# Side-chain replacements in a nanobody against a fungal I9 domain protein

The target is a fungal protein containing an inhibitor I9 domain, and the binder is a nanobody of 123 residues.

Target sequence: MRFSTSLLAAAFCAVLVQGKAPLESILVSYDKNTADSVVEAAKKAIIDAGGEITHEYSIFKGFAALAPAEAKASVASVDGATVEVDQEMHIASGSKP

Starting nanobody: QVQLVESGGGLAKPGGSLRLSCVATGTNDNIIIRGWYRQAPGKDRELVAEITIDGKINYADSVKGRFTISRDDAKNAVYLQMSDLKSEDTAVYYCNIIKYIRRGGREPPRSYWGQGTRVTVSS

The two are predicted to dock like this:
């Protein structure tokens, strides 16, 4: 392990700020044959990582969430899951700063 | 190619009304949810209202009793009647649909967004 204790002390201050990790607005959806336990585990993973479930759908298996990148990646790795980031669909003009 | 075109935004006074419209083109089927979201400056986009193909309607708590969502399947349209407007309703309003790519497919549904229509409520 090459990390020094003084680097960890500075990172500790950054870790305190990390309690407000950036969240992305995502839609998570599943094949209709996906077990409900898979969907519930995904929601729990997002919440445990500091995210929030913003909407739950009943007509299809899925939900909307604010999720940190690591939870998004974990949820996206499950077969049958599709994760869309709202920002990819949000830019209408194609211009950005 | 799926396109959503919002209209009806504009300037209103507190207590006033506006009616937003959204027409989808490039698709007429496999749409299972139609909705409205909004994004105020400096805030995350939030759900305002949605209506499912089977007629279930959901509203954000902040708009219940003031806003009404409806749809016209023949026109491939969804509407938001906004009444008793408040300054807090100032935002860009986005039309959203969730649809399957093809009938009977195994893939999860996809989400599509319009470009937004601005609503400003000021005294």
């Amino acid at each position: 392990m090459r990390f020094s204790t003084s680097l960890l002390a500075a990172a500790f201050c950054a870790v305190l700020v990390q309690g407000k990790a950036p969240l992305e607005s995502i839609l998570v959806s599943y094949d209709k044959n996906t077990a409900d336990s898979v969907v519930e585990a995904a929601k729990k993973a997002i919440i445990d990582a500091g995210g929030e479930i913003t909407h739950e759908y009943s007509i299809f298996k899925g939900f909307a969430a604010l999720a940190p990148a690591e939870a998004k990646a974990s949820v996206a790795s499950v077969d049958g899951a599709t994760v869309e980031v709202d920002q990819e669909m949000h830019i209408a003009s194609g211009s950005k700063p | 190619q799926v396109q959503l075109v919002e209209s009806g935004g504009g300037l209103a006074k507190p207590g006033g009304s506006l009616r937003l419209s959204c027409v989808a083109t490039g698709t007429n089927d496999n749409i299972i949810i139609r909705g409205w979201y909004r994004q105020a400056p400096g805030k995350d986009r939030e759900l305002v209202a949605e209506i499912t193909i089977d007629g279930k309607i959901n509203y954000a708590d902040s708009v219940k009793g003031r806003f009404t969502i409806s749809r016209d399947d023949a026109k491939n349209a969804v509407y938001l009647q906004m009444s008793d407007l408040k300054s807090e309703d100032t935002a860009v309003y986005y039309c959203n649909i969730i649809k399957y790519i093809r009938r009977g497919g195994r893939e999860p549904p996809r989400s599509y967004w319009g470009q937004g229509t601005r609503v400003t409520v000021s005294s």

Numbering is sequential along each chain and follows no antibody scheme. The target's site includes Leu27, Ser29, His55, Tyr57, Thr82 and Glu84 on strands, and Asp31, Ile59, Phe60 and Asp86 in loops.

Every structure and binding effect here is computed, not measured. Each trial alters the nanobody's parent sequence, the best design up to that point. The first parent has no reliably modelled binding position.

## Trial 1: I98P

The binder bearing I98P is predicted to underperform the parent sequence. Position 98 lies in CDR3, the third binding loop. Proline restricts the backbone and removes an amide hydrogen, but neither design docks convincingly, so contacts cannot explain the result.

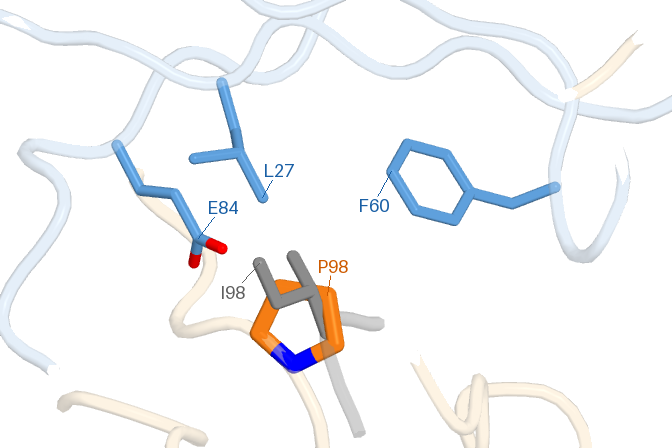
I98P near target Leu27, Phe60 and Glu84, with the old binder overlaid on the new pose, the old side chain gray, the new one orange and target residues blue. Each close-up shows one of several predicted models, with close polar atoms joined by dashes; only those that persist from model to model count as bonds in the text.

## Trial 2: Y100L

Y100L is likely to be highly beneficial for binding, and it enters the parent sequence. The nanobody now docks credibly, although Leu100 in CDR3 makes no persistent contact with the target. The smaller side chain may act indirectly, through the shape of the loop.

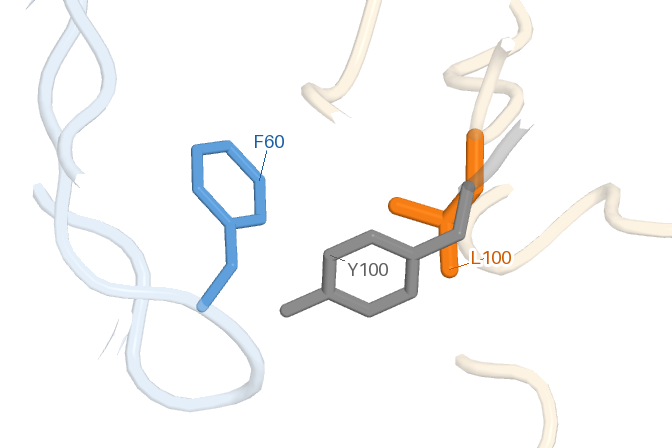
Y100L shown with target Phe60.

## Trial 3: R106K

Computationally, the binder carrying R106K binds more favorably than the parent sequence, and the replacement is kept. In CDR3, Arg106 forms a salt bridge with target Asp31 and hydrogen bonds to Thr82 and the Gly80 backbone. Lysine preserves only the salt bridge. The charge pair thus seems to matter more than the hydrogen bonds, though the contacts do not explain the gain.

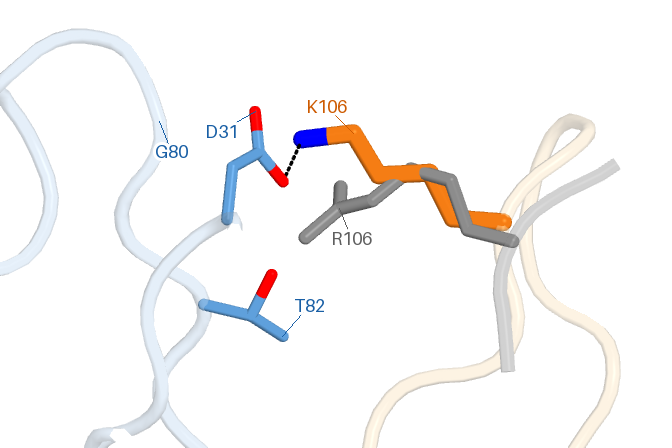
R106K shown with target Asp31, Gly80 and Thr82.

## Trial 4: R110H

With R110H engineered into the binder, the target is expected to find it a looser partner. Arg110 in CDR3 packs against target Glu84 and forms a salt bridge with it. Histidine, shorter and mostly uncharged, only grazes Leu27, Glu84 and Glu88 as the binder shifts. Losing the polar bond to Glu84 probably accounts for the decline.

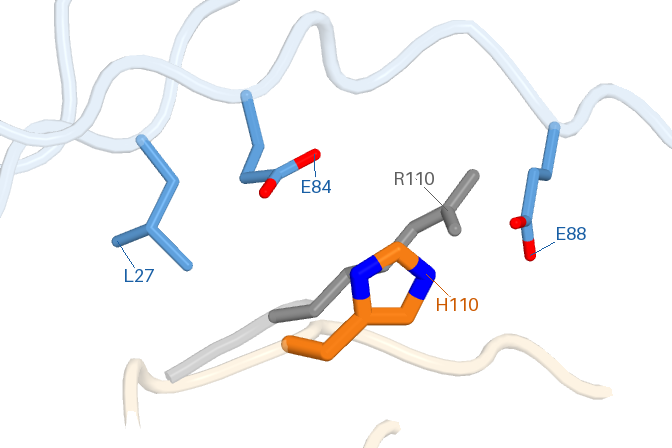
R110H shown with target Leu27, Glu84 and Glu88.

## Trial 5: P109I

If P109I goes ahead, the parent sequence is predicted to remain by far the better binder. Both side chains at this CDR3 position rest on target Leu27, Ser29 and Phe60, but with isoleucine the binder moves. Its Trp113 gains packing and a backbone hydrogen bond with target Glu88, while Ile32 leaves target Ile59 and the salt bridges from Lys106 and Arg110 break. Proline's rigid ring may hold the neighboring charges in register.

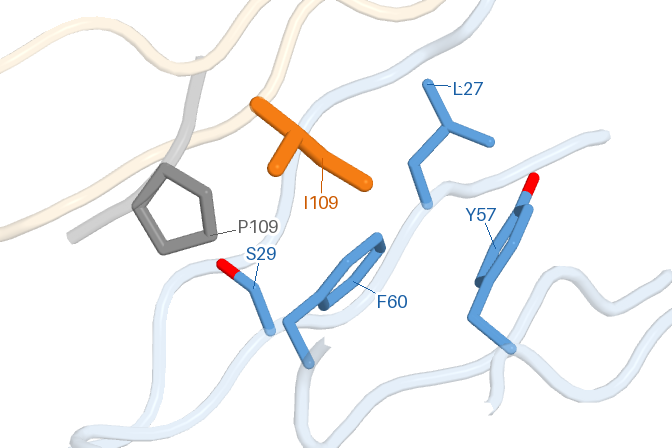
P109I shown with target Leu27, Ser29, Tyr57 and Phe60.

## Trial 6: I53V

The I53V mutant is expected to bind about as well as the parent sequence, which stays unchanged. Isoleucine and valine at this CDR2 position both just brush target Ile59, so removing one carbon presumably sacrifices little.

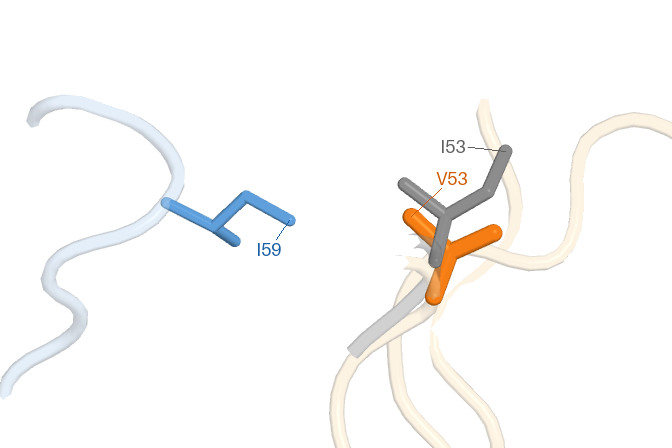
I53V shown with target Ile59.

## Trial 7: R103N+P109N

The binder bearing R103N+P109N falls far short of the parent sequence in the prediction. These CDR3 replacements remove the arginine that pairs with target Glu84 and the proline that lies against Leu27, Ser29 and Phe60. Asparagine supplies neither charge nor a rigid nonpolar ring, and no dependable docking remains. The two effects cannot be separated here.

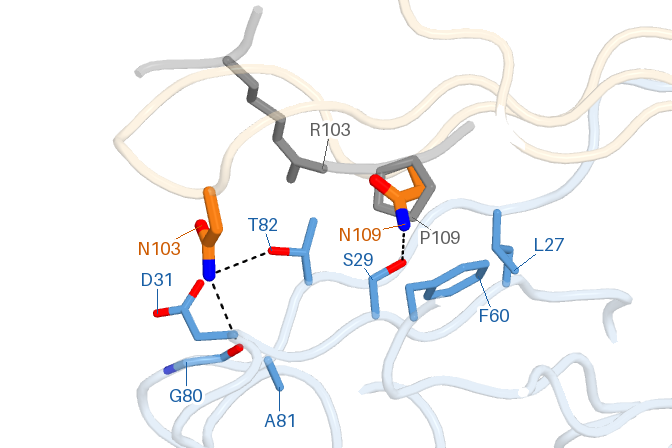
R103N+P109N shown with target residues including Leu27, Ser29, Phe60 and Thr82.

## Trial 8: R110Q

Relative to the parent sequence, R110Q is likely to be severely detrimental to binding. Glutamine still packs against target Glu84, but the salt bridge disappears and the binder repositions. Packing alone appears to be a poor substitute for a polar bond to this carboxylate.

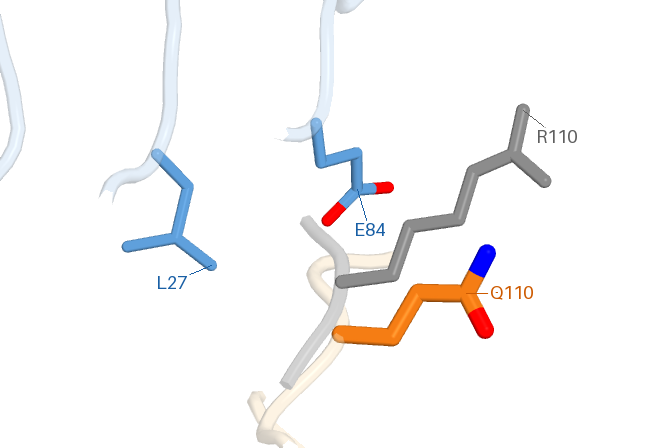
R110Q shown with target Leu27 and Glu84.

## Trial 9: R103I

In the model, the binder carrying R103I binds less favorably than the parent sequence. The salt bridge to target Glu84 is lost, and Ile103 finds no lasting partner. The binder shifts, and its framework Trp113 stops packing against target Asp86. Position 103 appears to need arginine's reach and charge.

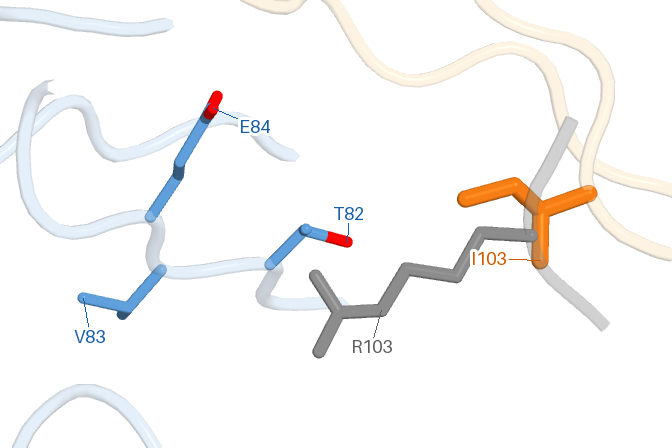
R103I shown with target Thr82, Val83 and Glu84.

## Trial 10: R103H+R110N

Engineering in R103H+R110N is predicted to give the target a much looser partner. Both arginines that pair with target Glu84 give way to shorter, largely neutral residues, and the binder no longer docks reliably. This fits the earlier single replacements, although each residue's share of the loss is unknown.

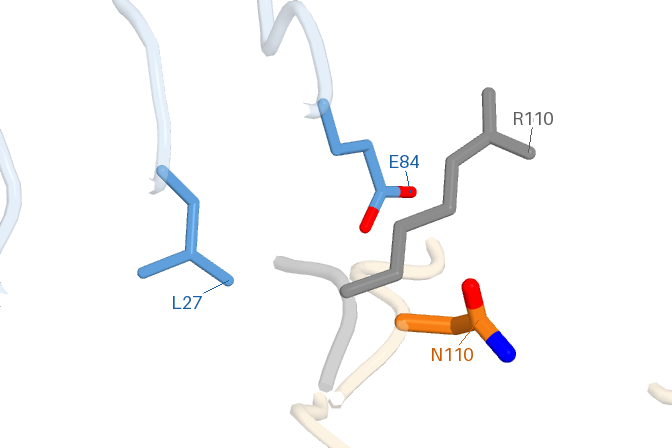
R110N shown with target Leu27 and Glu84.

## Trial 11: S111H

If S111H is made, the parent sequence is expected to stay the better binder. Ser111 in CDR3 lightly touches target Leu27 and Asp86, whereas histidine packs against Leu27. The closer contact brings no benefit, perhaps because a larger side chain is awkward to accommodate here.

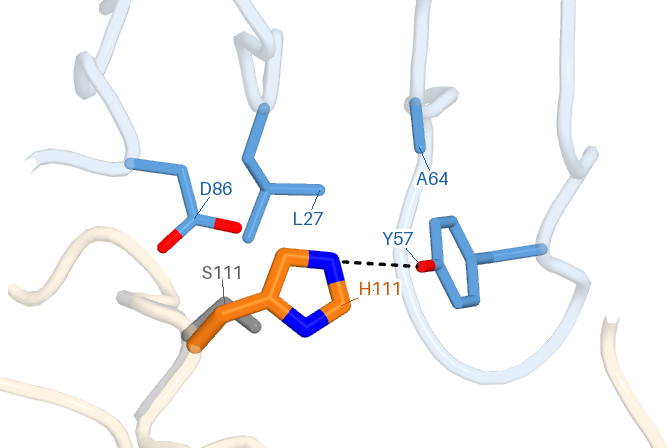
S111H shown with target Leu27, Tyr57, Ala64 and Asp86.

## Trial 12: S111T

The S111T mutant should, by prediction, bind less avidly than the parent sequence. Threonine keeps serine's slight contacts with target Leu27 and Asp86, but the binder moves. Its Trp113 gains packing on target Glu88, and its framework Asp44 escapes the like charge of target Glu52. These seemingly helpful changes leave the decline unexplained, though both replacements at 111 suggest that added bulk is unwelcome.

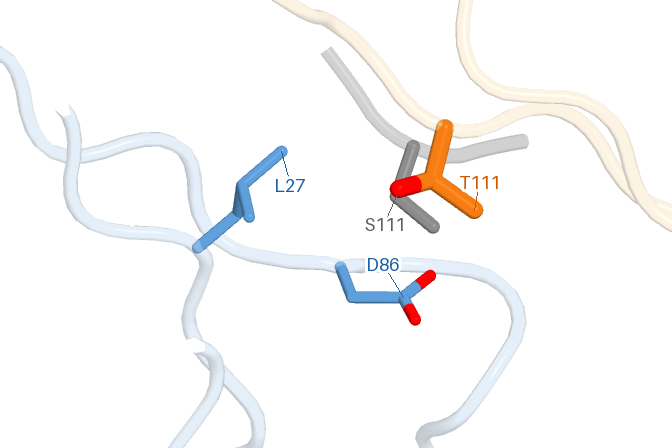
S111T shown with target Leu27 and Asp86.

## Trial 13: I98F

The binder bearing I98F is predicted to perform far below the parent sequence. In the parent, Ile98 packs against the ring of target Tyr57. With phenylalanine, no trustworthy binding position emerges. The broad aromatic ring probably fits poorly where a branched aliphatic chain sits well.

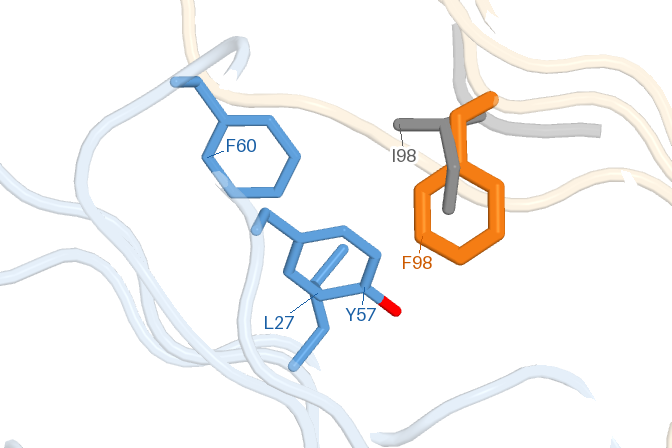
I98F shown with target Leu27, Tyr57 and Phe60.

## Trial 14: P108K

P108K is likely to be detrimental to binding relative to the parent sequence. Pro108 in CDR3 rests on target Thr82. Lysine keeps that packing and adds a hydrogen bond to the same residue, but the binder shifts. The local contacts do not explain the loss; a long, flexible side chain may support the loop less well than a compact one.

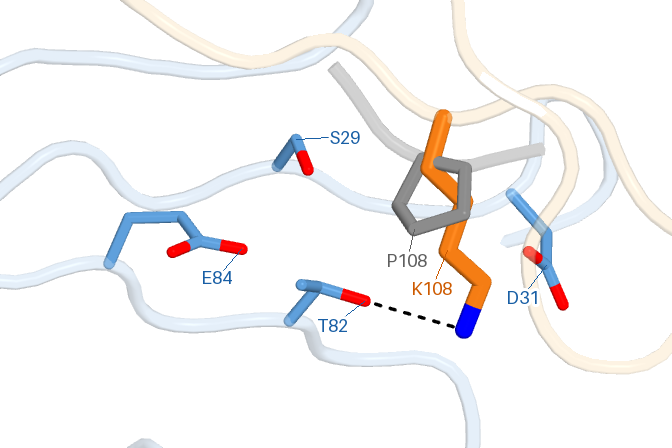
P108K shown with target Ser29, Asp31, Thr82 and Glu84.

## Trial 15: I101N+P108Y+R110I

Computationally, the binder carrying I101N+P108Y+R110I compares unfavorably with the parent sequence. Within CDR3, Asn101 loses isoleucine's faint contact with target Glu84, Tyr108 extends its packing from Thr82 to Glu84, and Ile110 touches Glu84 without a salt bridge. Binder Lys106 also trades its salt bridge with target Asp31 for a hydrogen bond to Thr82. Two lost charge pairs plausibly outweigh the added packing, but no one replacement can be blamed.

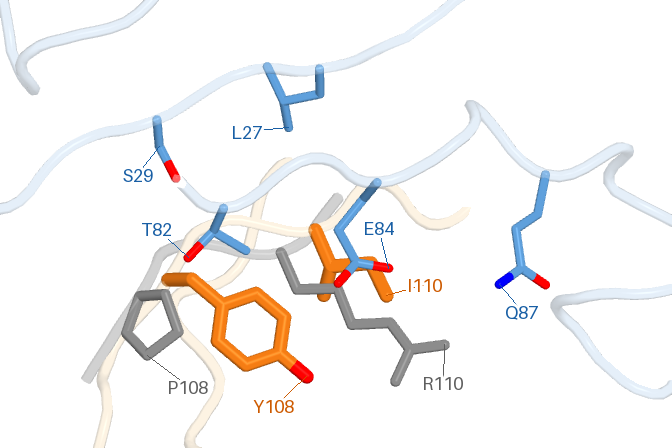
P108Y+R110I shown with target Leu27, Ser29, Thr82, Glu84 and Gln87.

## Trial 16: P108V+R110H

With P108V+R110H engineered in, the target is predicted to find the binder a tighter partner, and both replacements join the parent sequence. Valine maintains proline's packing on target Thr82. His110 packs against target Glu84 and hydrogen-bonds to it in place of the salt bridge, while the binder shifts and its Pro109 leaves target Leu27.

R110H alone is unfavorable in trial 4, so the residue at 108 changes its effect. Valine may free the backbone enough for histidine to reach Glu84. P108V is untested alone, so the gain belongs to the pair.

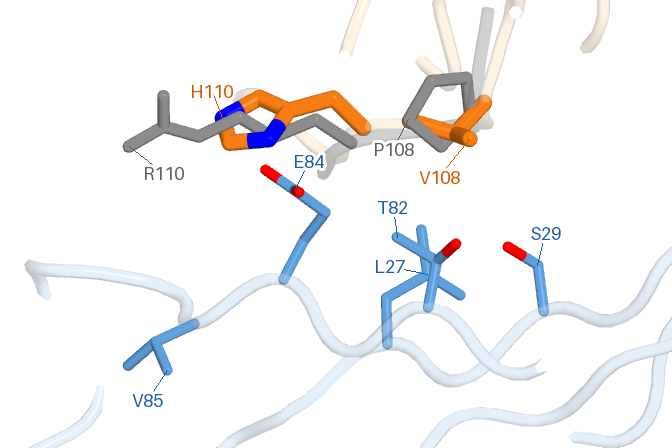
P108V+R110H shown with target Leu27, Ser29, Thr82, Glu84 and Val85.

## Trial 17: I101Y

If I101Y goes ahead, the parent sequence is expected to be much the stronger binder. Ile101 only skims target Glu84, and tyrosine holds no contact at all. As the binder moves, its Pro109 regains target Leu27, but Arg103 and Lys106 lose their salt bridges to Glu84 and Asp31. Position 101 may therefore help shape the loop that presents these charges.

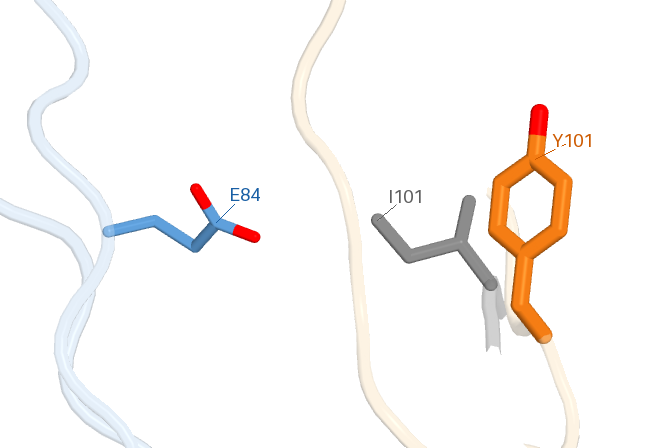
I101Y shown with target Glu84.

## Trial 18: I33L+T52S+E107L

The I33L+T52S+E107L mutant is predicted to bind more avidly than the parent sequence, and all three replacements are kept. Leu33 in CDR1 packs against target Tyr57 and Ile59, as isoleucine does, and Ser52 in CDR2 preserves threonine's packing on Ile59. Neither residue at CDR3 position 107 makes sustained contact. The binder shifts, and the contacts do not explain the gain. A subtly better fit, or one less negative charge near an acidic site, could contribute.

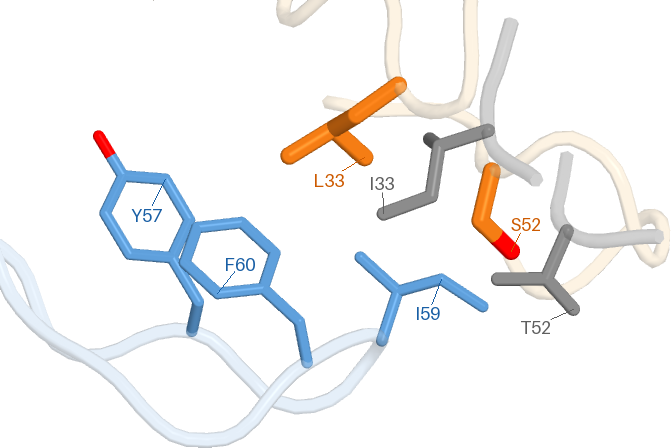
I33L+T52S shown with target Tyr57, Ile59 and Phe60.

## The resulting design and what the target favors

The best design carries I33L+T52S+Y100L+R106K+E107L+P108V+R110H. It has a confidently modelled interface and is predicted to bind far better than the starting nanobody.

Final nanobody: QVQLVESGGGLAKPGGSLRLSCVATGTNDNIILRGWYRQAPGKDRELVAEISIDGKINYADSVKGRFTISRDDAKNAVYLQMSDLKSEDTAVYYCNIIKLIRRGGKLVPHSYWGQGTRVTVSS

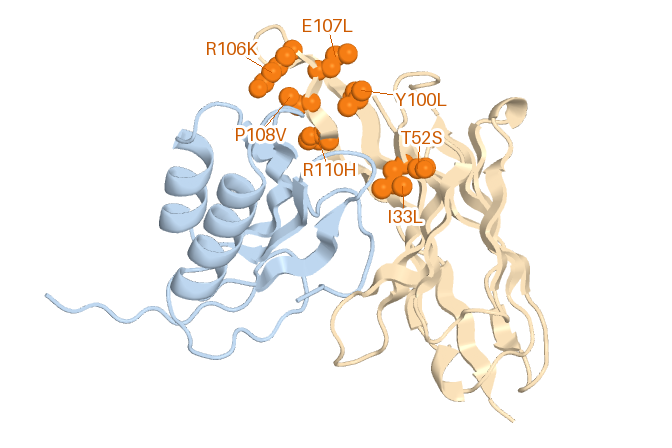
The final complex, with the target pale blue, the binder pale orange and side chains that differ from the start as orange spheres.

The predictions favor positive or hydrogen-bonding partners for the target's acidic residues. Binder Lys106 pairs with Asp31, and Arg103 with Glu84. Position 110 does best when it also bonds to Glu84, as arginine or as histidine accompanied by Val108.

The target's hydrophobic patch of Tyr57, Ile59 and Phe60 is covered by aliphatic side chains, binder Ile32, Leu33 and Ile98, with Ser52 beside Ile59. The models favor rigid Pro109 against target Ser29 and Phe60, and a compact residue at 108 against Thr82. Further contacts, untested by replacement, come from binder Leu47 and Glu50 at target His55 and from Trp113 at Asp86. Binder Asp44 remains near the like charge of target Glu52.

Away from firm contacts, the predictions favor leucine at 100, isoleucine at 101 and small serine at 111. They argue against aromatic rings at 98 and 101, lysine at 108, replacing Pro109, and accepting extra packing at the expense of the bonds to target Asp31 and Glu84.